Target, the mitochondrial palmitoyl-protein thioesterase ABHD10 from Decapoda: MMNNGNSDAPCSLTVTQLLNVTDNKTGDQRSLAYRKLPGTRAPGIIFISGFMATKDDVKPVALEEFASKHRFPFIRYDATGLGESQGPIELKDARLSHWLQDAEEILMNLTDGPQLVIGSSMGGWIASILAKKYPEKFASLLLLAPSINFSAHYINRLKSRARPSRLEILEKGGSFDFNDPKFGTYPLSLVVFEEMIPYEIPLEEESSYPVKCPVRLIHGTKDPYSPYEISLKLLKAFATSDVQLLYLKDVDHYLDTDKTLEIIWDVILKMANGSKL

Starting design, a 73-residue minibinder: SSDDEIKRVIKAVRDFLDGDVDEDIDDDDDEDGYKYPAYVYDIDTGEKLKILVNEDFNKLKLIRLDRRRRRRR

Predicted structure:
């Protein structure tokens, strides 16, 4: 496999390692699969994947190659219930509280100094919560098509659209398989969305959410999963005066085409240099 | 209210995306008194629009950026 078409350099720059985690509510053990790229240039970069995504999807794999080229330390990982992560919690039983602890454990145990934290989709929600909790670990925050505070909306949509047999399963706390064209089949339950409600963050007032680091948001205007308006609400709500939003006209939720990735790379480089868009 | 002001910014973005522009488009880059800098970028044409809302959230400034004036900022 050839990077840029002229060498036998391996496409795999890292190997999968495991981080042991003690569940902060139950004491049960689990392991998070991650790939850690060393680098000499500040800041280190951590990528927090969205709902159902893994460390081996297009964006985190491309970001590892980008980070290697530009000498940034970089971490990508699988959240509980996904990819190569191991433990007693199956995907249908994984919750936002597990995924929050996962990101926290990666950030606090595997990184040195303040990081550029990149959150994609629901990973943007997780990153925004952590930016408030651990401001010293955030050199900056990049949100890619962030999906935040969607819990009650999705509860209502599932209830209104479920067939009677599915609704019975859902009301008893069960799950059913949902087929996503990009991420494949995954279980959906009302309980996973209900558990998210306490984690909703207030976005109503200007400068009310206490994120102090530089923030950049990138969002496609044809996103059918996360309305691009959420990024305007975040722009307004973040307390930092160093916040900017880039809409990409006619681009979808995934932000993973070559042209879109090049824009993301340019934004990362500007953030690392303290430059504005 | 702040919801009404957000709806106005959204409308400006939507109108730009649909090819309709109801707000003034201005190539003056004086941003004094404006915040919430958002950009709309057409990755196919290279066209870039800058959207600014004033501090009272009751005025919009729309700045179309051309290629000769465009900088990475």
């Amino acid at each position: 496999m050839m990077n840029n078409g002229n060498s036998d350099a391996p496409c795999s720059l890292t190997v999968t390692q495991l981080l042991n985690v003690t569940d902060n509510k139950t004491g049960d053990q689990r392991s998070l699969a991650y790939r850690k790229l060393p680098g000499t240039r500040a800041p280190g970069i951590i990528f927090i994947s969205g709902f159902m995504a893994t460390k081996d999807d297009v964006k985190p794999v491309a970001l590892e190659e980008f980070a290697s080229k530009h000498r940034f330390p970089f971490i990508r990982y699988d959240a509980t219930g996904l990819g190569e992560s191991q433990g007693p919690i199956e995907l249908k039983d994984a919750r936002l509280s597990h995924w929050l602890q996962d990101a926290e454990e990666i950030l606090m145990n595997l990184t040195d100094g303040p990081q550029l934290v990149i959150g994609s989709s629901m990973g943007g929600w997780i990153a925004s919560i952590l930016a408030k909790k651990y401001p010293e670990k955030f050199a900056s925050l990049l949100l890619l098509a962030p999906s935040i505070n969607f819990s009650a909306h999705y509860i209502n949509r599932l209830k209104s659209r479920a067939r009677p047999s599915r609704l019975e399963i859902l009301e008893k706390g069960g799950s059913f398989d949902f087929n996503d064209p990009k991420f494949g089949t995954y279980p959906l339950s009302l309980v996973v969305f209900e558990e998210m409600i306490p984690y909703e963050i207030p976005l109503e007032e200007e400068s009310s959410y206490p994120v102090k680091c530089p923030v950049r948001l990138i969002h496609g205007t044809k996103d059918p999963y996360s309305p691009y308006e959420i990024s305007l609400k975040l722009l307004k709500a973040f307390a930092t005066s160093d916040v900017q939003l880039l809409y990409l006209k006619d681009v979808d939720h995934y932000l993973d085409t070559d042209k879109t990735l090049e824009i993301i790379w340019d934004v990362i480089l500007k953030m690392a240099n303290g430059s504005k868009l | 209210s702040s919801d009404d002001e957000i709806k106005r910014v959204i409308k400006a973005v939507r109108d730009f995306l649909d090819g309709d522009v109801d707000e003034d488009i201005d190539d003056d880059d004086d941003e004094d008194g404006y915040k919430y800098p958002a950009y709309v970028y057409d990755i196919d044409t290279g066209e870039k629009l800058k959207i600014l809302v004033n501090e009272d959230f009751n005025k919009l400034k729309l700045i179309r950026l051309d290629r000769r004036r465009r900088r990475r900022r």

The site centred on a target strand, V243 to K249, and a neighbouring helix carrying E229, L232, K233 and K236. The binder's first strand paired with the target strand through the backbones of Y39 and Y41, while its first helix laid I6, V9 and I10 against the target helix. Around this core, binder K35, D42 and D44 formed salt bridges with target E206, K249 and K259, respectively. All structures and changes in binding described here were computed, not measured.

Round 1 tried I10Y in the binder's first helix, where isoleucine rested against target E229. Computed binding stayed about level, and the starting design was retained. Tyrosine also reached target Y228 and L232, but the salt bridge from binder K35 and the contact of binder Y36 with target K236 disappeared, so gains and losses may have cancelled.

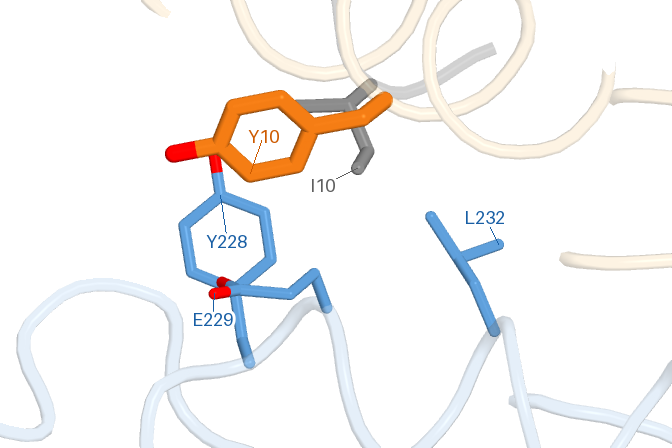
I10Y beside target Y228, E229 and L232, with the old side chain in gray, the new one in orange and target residues in blue. Each close-up shows one of several predicted models, with close polar atoms joined by dashes; the text follows the consensus of the predictions, so the two can differ.

Round 2 made F57W in a binder loop, where phenylalanine lay against target K236. Computed binding went up sharply, making this the best design so far. Tryptophan kept that contact, binder E5 gained a salt bridge to K236, and binder Y36 exchanged its contact with K236 for one with target V243. The larger ring probably filled this space better and helped its neighbours settle.

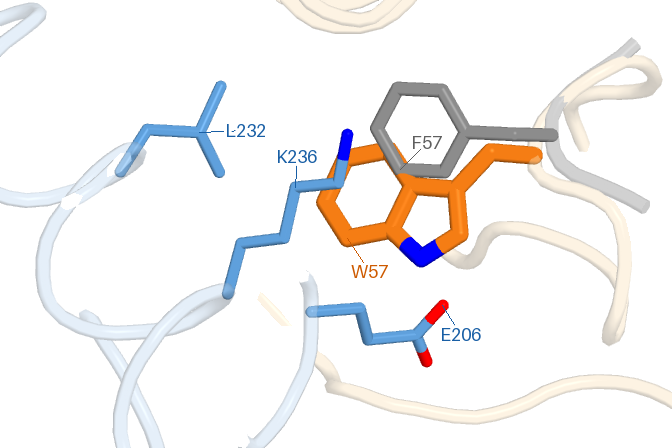
F57W with target E206, L232 and K236.

Round 3 tested S2T at the start of the first helix, where serine hydrogen-bonded to target K236 and the backbone of E204. The replacement was predicted to be harmless but no help, and was not kept. Threonine held the bond to E204, presumably because it also has a hydroxyl, and lost the one to K236 at no evident cost.

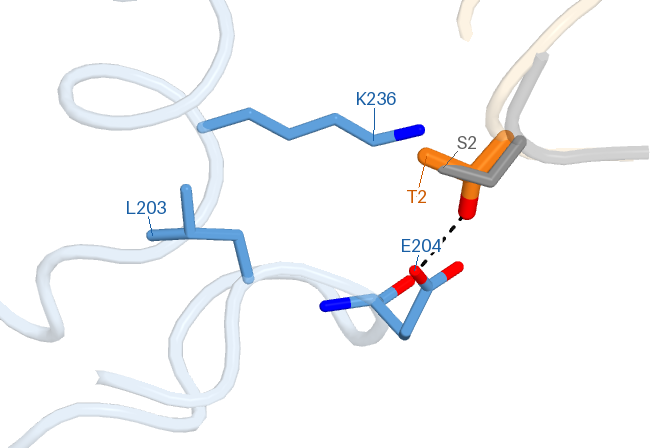
S2T near target L203, E204 and K236.

Round 4 combined R14L, L17D, Y36T and Y39M. On the binder helix, R14 grazed target Y228, and L17 touched T221 and K249. On the strand, Y36 hydrogen-bonded to target E206 and S207 and leaned on L235 and V243, while Y39 covered target L246 and L277. The set was expected to hurt badly and was discarded. None of the new residues at 14, 17 or 36 stayed in contact with the target, and M39 kept only the backbone pairing. Stripping away so much nonpolar surface was a likely cause, though no single replacement could be blamed.

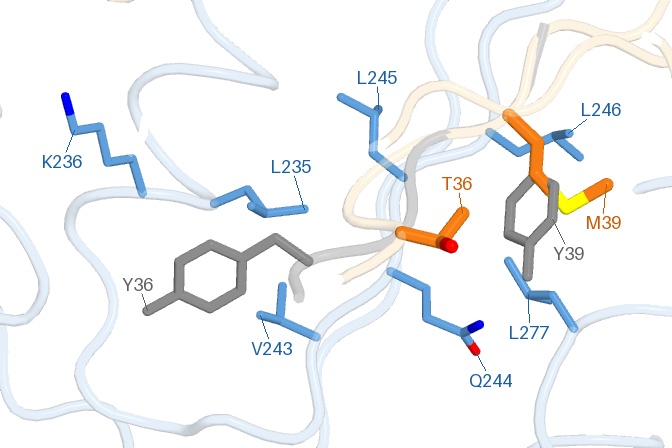
Y39M and Y36T with target L235, K236, V243 to L246 and L277.

Round 5 brought together I6K, Y36L, I43L and E55H. Binder I6 sat against target L232 and K233, and Y36 had the contacts just described. In the loops, I43 met target K259 and I263, and E55 brushed E206. Computed binding went down steeply, so the F57W design remained in place. Binder K6 now lay near the like-charged target K236, which lost its bonds to binder S2 and E5, and L36 made no lasting contact. L43 kept its partners and added target V251, while H55 stayed marginal. Repulsion at 6 and the missing tyrosine at 36 therefore seemed the likelier causes.

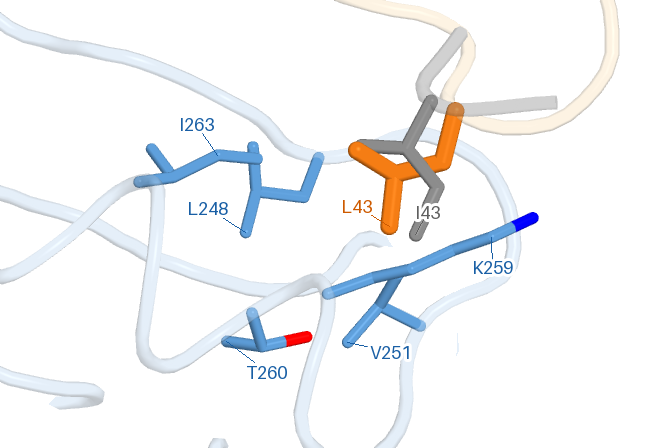
I43L among target L248, V251, K259, T260 and I263.

Round 6 paired E5D in the helix with P37T in the strand. Binder E5 formed a salt bridge with target K236, and P37 touched Q244 and made a backbone hydrogen bond to L245. The pair was predicted to be helpful and joined F57W in the best design so far. D5 preserved the salt bridge and T37 the backbone bond, while the Q244 contact and that of binder Y36 with target V243 were lost. These contacts did not explain the gain. Threonine generally suits a strand better than proline, which may have mattered, but neither replacement was tested alone.

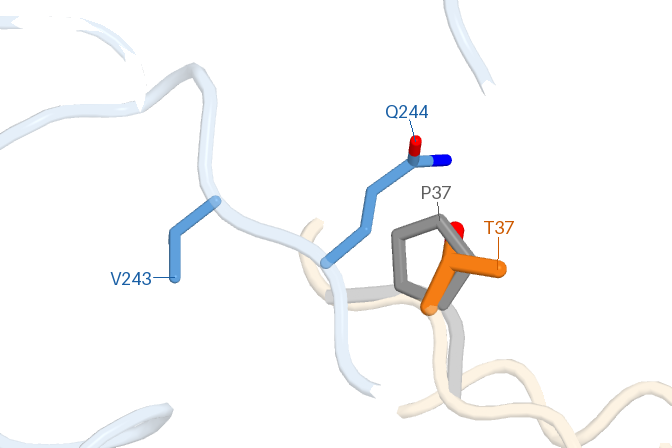
P37T next to target V243 and Q244.

Round 7 reversed a charge with R67E in the binder's second helix, where arginine had no regular partner on the target. Computed binding hardly moved, and the replacement was set aside. Glutamate found no partner either, suggesting that this position lay too far from the interface to matter much.

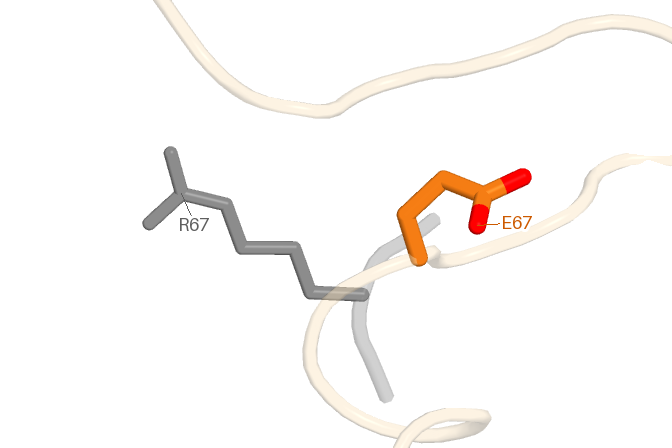
R67E, with no target residue near enough to be drawn.

Round 8 introduced I10E, A38P, Y41H and E55H. Binder I10 touched target E229 and L232, A38 touched L245, the Y41 ring lay on L248 and I263, and E55 sat near the like-charged E206. Together they were predicted to be very harmful, and none was kept. E10 lost its contact with L232, and H41 retained only backbone pairing. P38 touched target L235 and L245, but its neighbour T37 lost the backbone bond to L245. Proline may have distorted the strand, and the more polar residues at 10 and 41 probably suited their hydrophobic surroundings poorly.

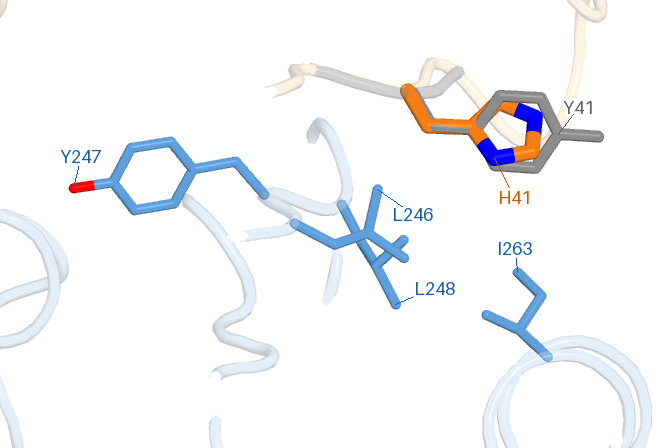
Y41H with target L246, Y247, L248 and I263.

Round 9 made D5S, K35H, Y39L and Y41D. Binder D5 and K35 formed salt bridges with target K236 and E206, and K35 also hydrogen-bonded to S207. The tyrosines paired with the target strand and covered L246, L277, L248 and I263. Computed binding fell far below that of the best design so far, which stood. The variant could not be placed reliably on the target, so its contacts were unknown. Removing both charge pairing and aromatic packing plausibly left too little to anchor it.

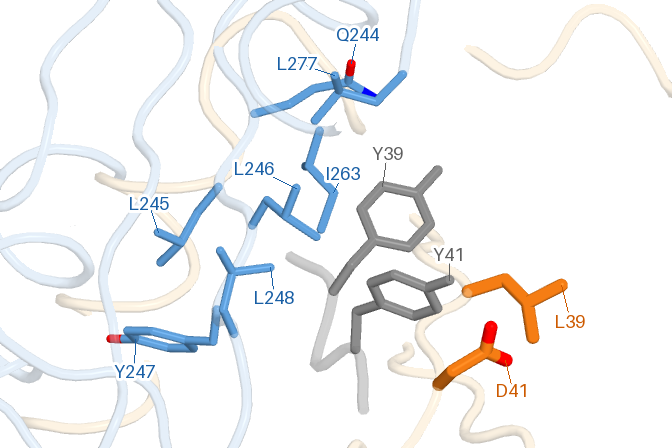
Y39L and Y41D laid onto the earlier design's pose, with target Q244 to L248, I263 and L277.

Round 10 tried L17V in the first helix, where leucine touched target T221 and K249. It was expected neither to help nor to hurt, and leucine stayed. Valine reached the same residues, and binder I43 picked up target V251. A shorter hydrophobic side chain appeared to be sufficient here.

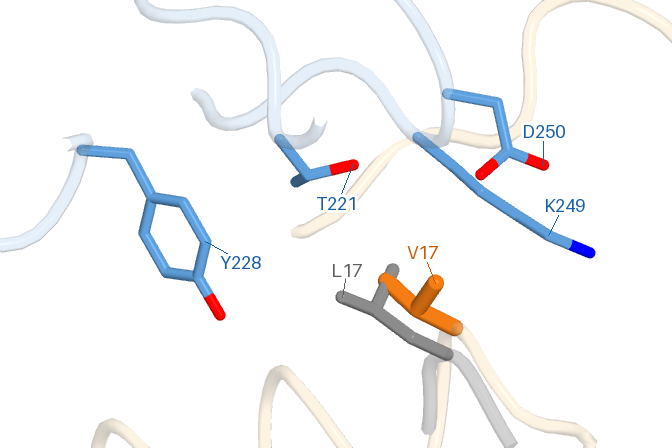
L17V near target T221, Y228, K249 and D250.

Round 11 combined S2T, D26T, A38V and R67E. Binder S2 now rested on target E204 and A38 on L245, while D26, in a loop, and R67 had no consistent target contact. Computed binding went up, and all four were carried forward. T2 hydrogen-bonded to target K236 and the backbones of L203 and E204, and nestled against E204, K233 and K236. V38 added target Y247, whereas T26 and E67 remained uninvolved. Elsewhere, binder W57 reached target L235, Y36 regained V243, and Y39 bonded to the backbone of L277. A closer fit at 2 and 38 was a reasonable explanation. However, S2T and R67E had each made no difference alone in earlier designs, and the other two were never isolated, so the credit belonged to the set.

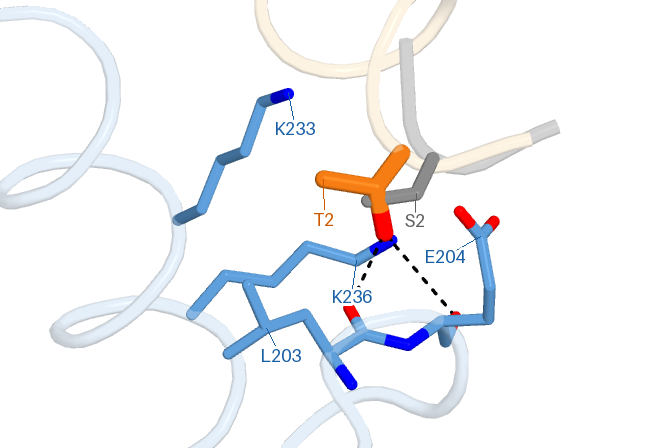
S2T with target L203, E204, K233 and K236.

Round 12 repeated L17V on the updated design, where leucine still met target T221 and K249. It was again predicted to be harmless, without being adopted. Valine held both contacts, and binder I6, I10 and I43 gained target E229, Y228 and V251, respectively. These extra contacts apparently added little.

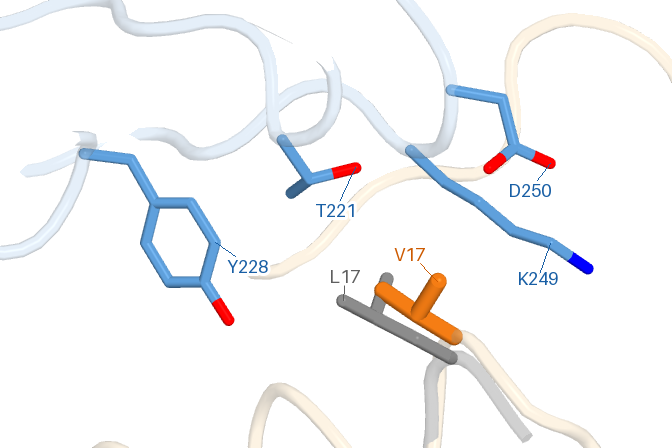
L17V beside target T221, Y228, K249 and D250.

Round 13 tested R70Y, at a second-helix position that did not engage the target. Computed binding was essentially unchanged, and the best design so far stood. Tyrosine made no stable contact either, so its ring presumably had nothing to contribute.

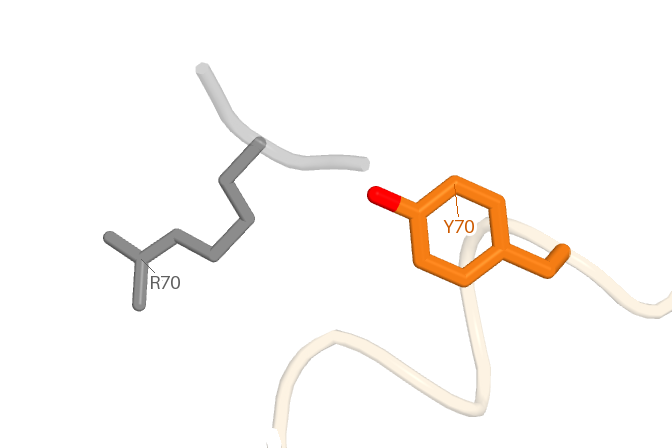
R70Y, with the old binder laid onto the new pose and no target residue close enough to be drawn.

Round 14 paired T2H with V40W. Binder T2 held its network with target L203, E204, K233 and K236, and V40, in the strand, lay against Y247. The pair was expected to hurt greatly and was dropped. H2 kept much of the network but lost K233 and a bond from its own backbone to E204. W40 touched target Y247 and K249, while binder V13 lost target Y228 and Y247. The bulky tryptophan may have wedged the binder helix away, although histidine could also have contributed.

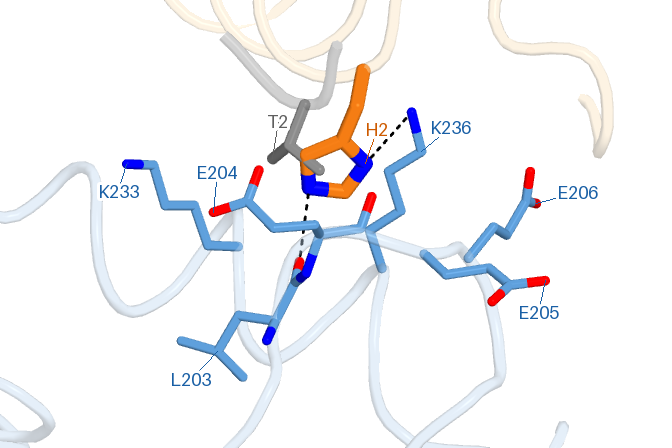
T2H with target L203 to E206, K233 and K236.

Round 15 made I10M, where isoleucine lay on target E229 and L232. The replacement was predicted to be neutral and was not kept. Methionine held both contacts and added target Y228, but binder V13 lost its own contact with Y228, which looked like an even trade.

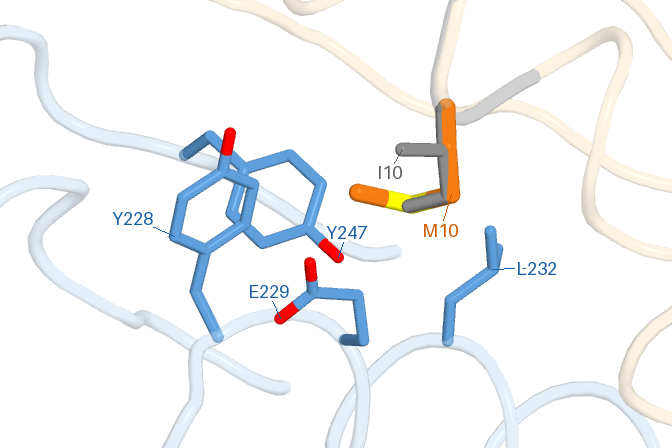
I10M near target Y228, E229, L232 and Y247.

The best design overall was the one from round 11: STDDDIKRVIKAVRDFLDGDVDEDITDDDDEDGYKYTVYVYDIDTGEKLKILVNEDWNKLKLIRLDERRRRRR

It carried S2T, E5D, D26T, P37T, A38V, F57W and R67E. Its predicted binding was far better than that of the starting design, and its interface was modelled with confidence.

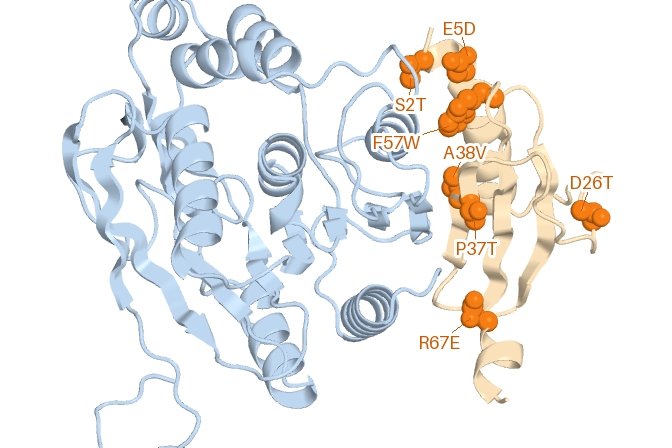
The final complex, with the target in pale blue, the binder in pale orange and side chains that differ from the start as orange spheres.

For this target, the predictions favored a binder strand paired with target L245 to K249, with tyrosines at binder 36, 39 and 41 covering nearby hydrophobic surface and compact side chains, T37, V38 and V40, between them. Tryptophan at binder 57, beside target K236, was the only replacement predicted to help on its own. Along the binder helix, the favored design had a small hydroxyl residue at 2, an acid at 5 facing target K236, and hydrophobic residues at 6, 9, 10, 13 and 17, with some freedom of size at 10 and 17. Binder K35, D42 and D44 complemented the surrounding target charges, while single replacements at 67 and 70 made little difference.

The predictions disfavored sets that removed the strand tyrosines, put lysine at 6, acids at 10 or 17 or proline at 38, or added bulk at 2 and 40. Each of these came with other replacements, so the warnings applied more firmly to the combinations than to any one residue.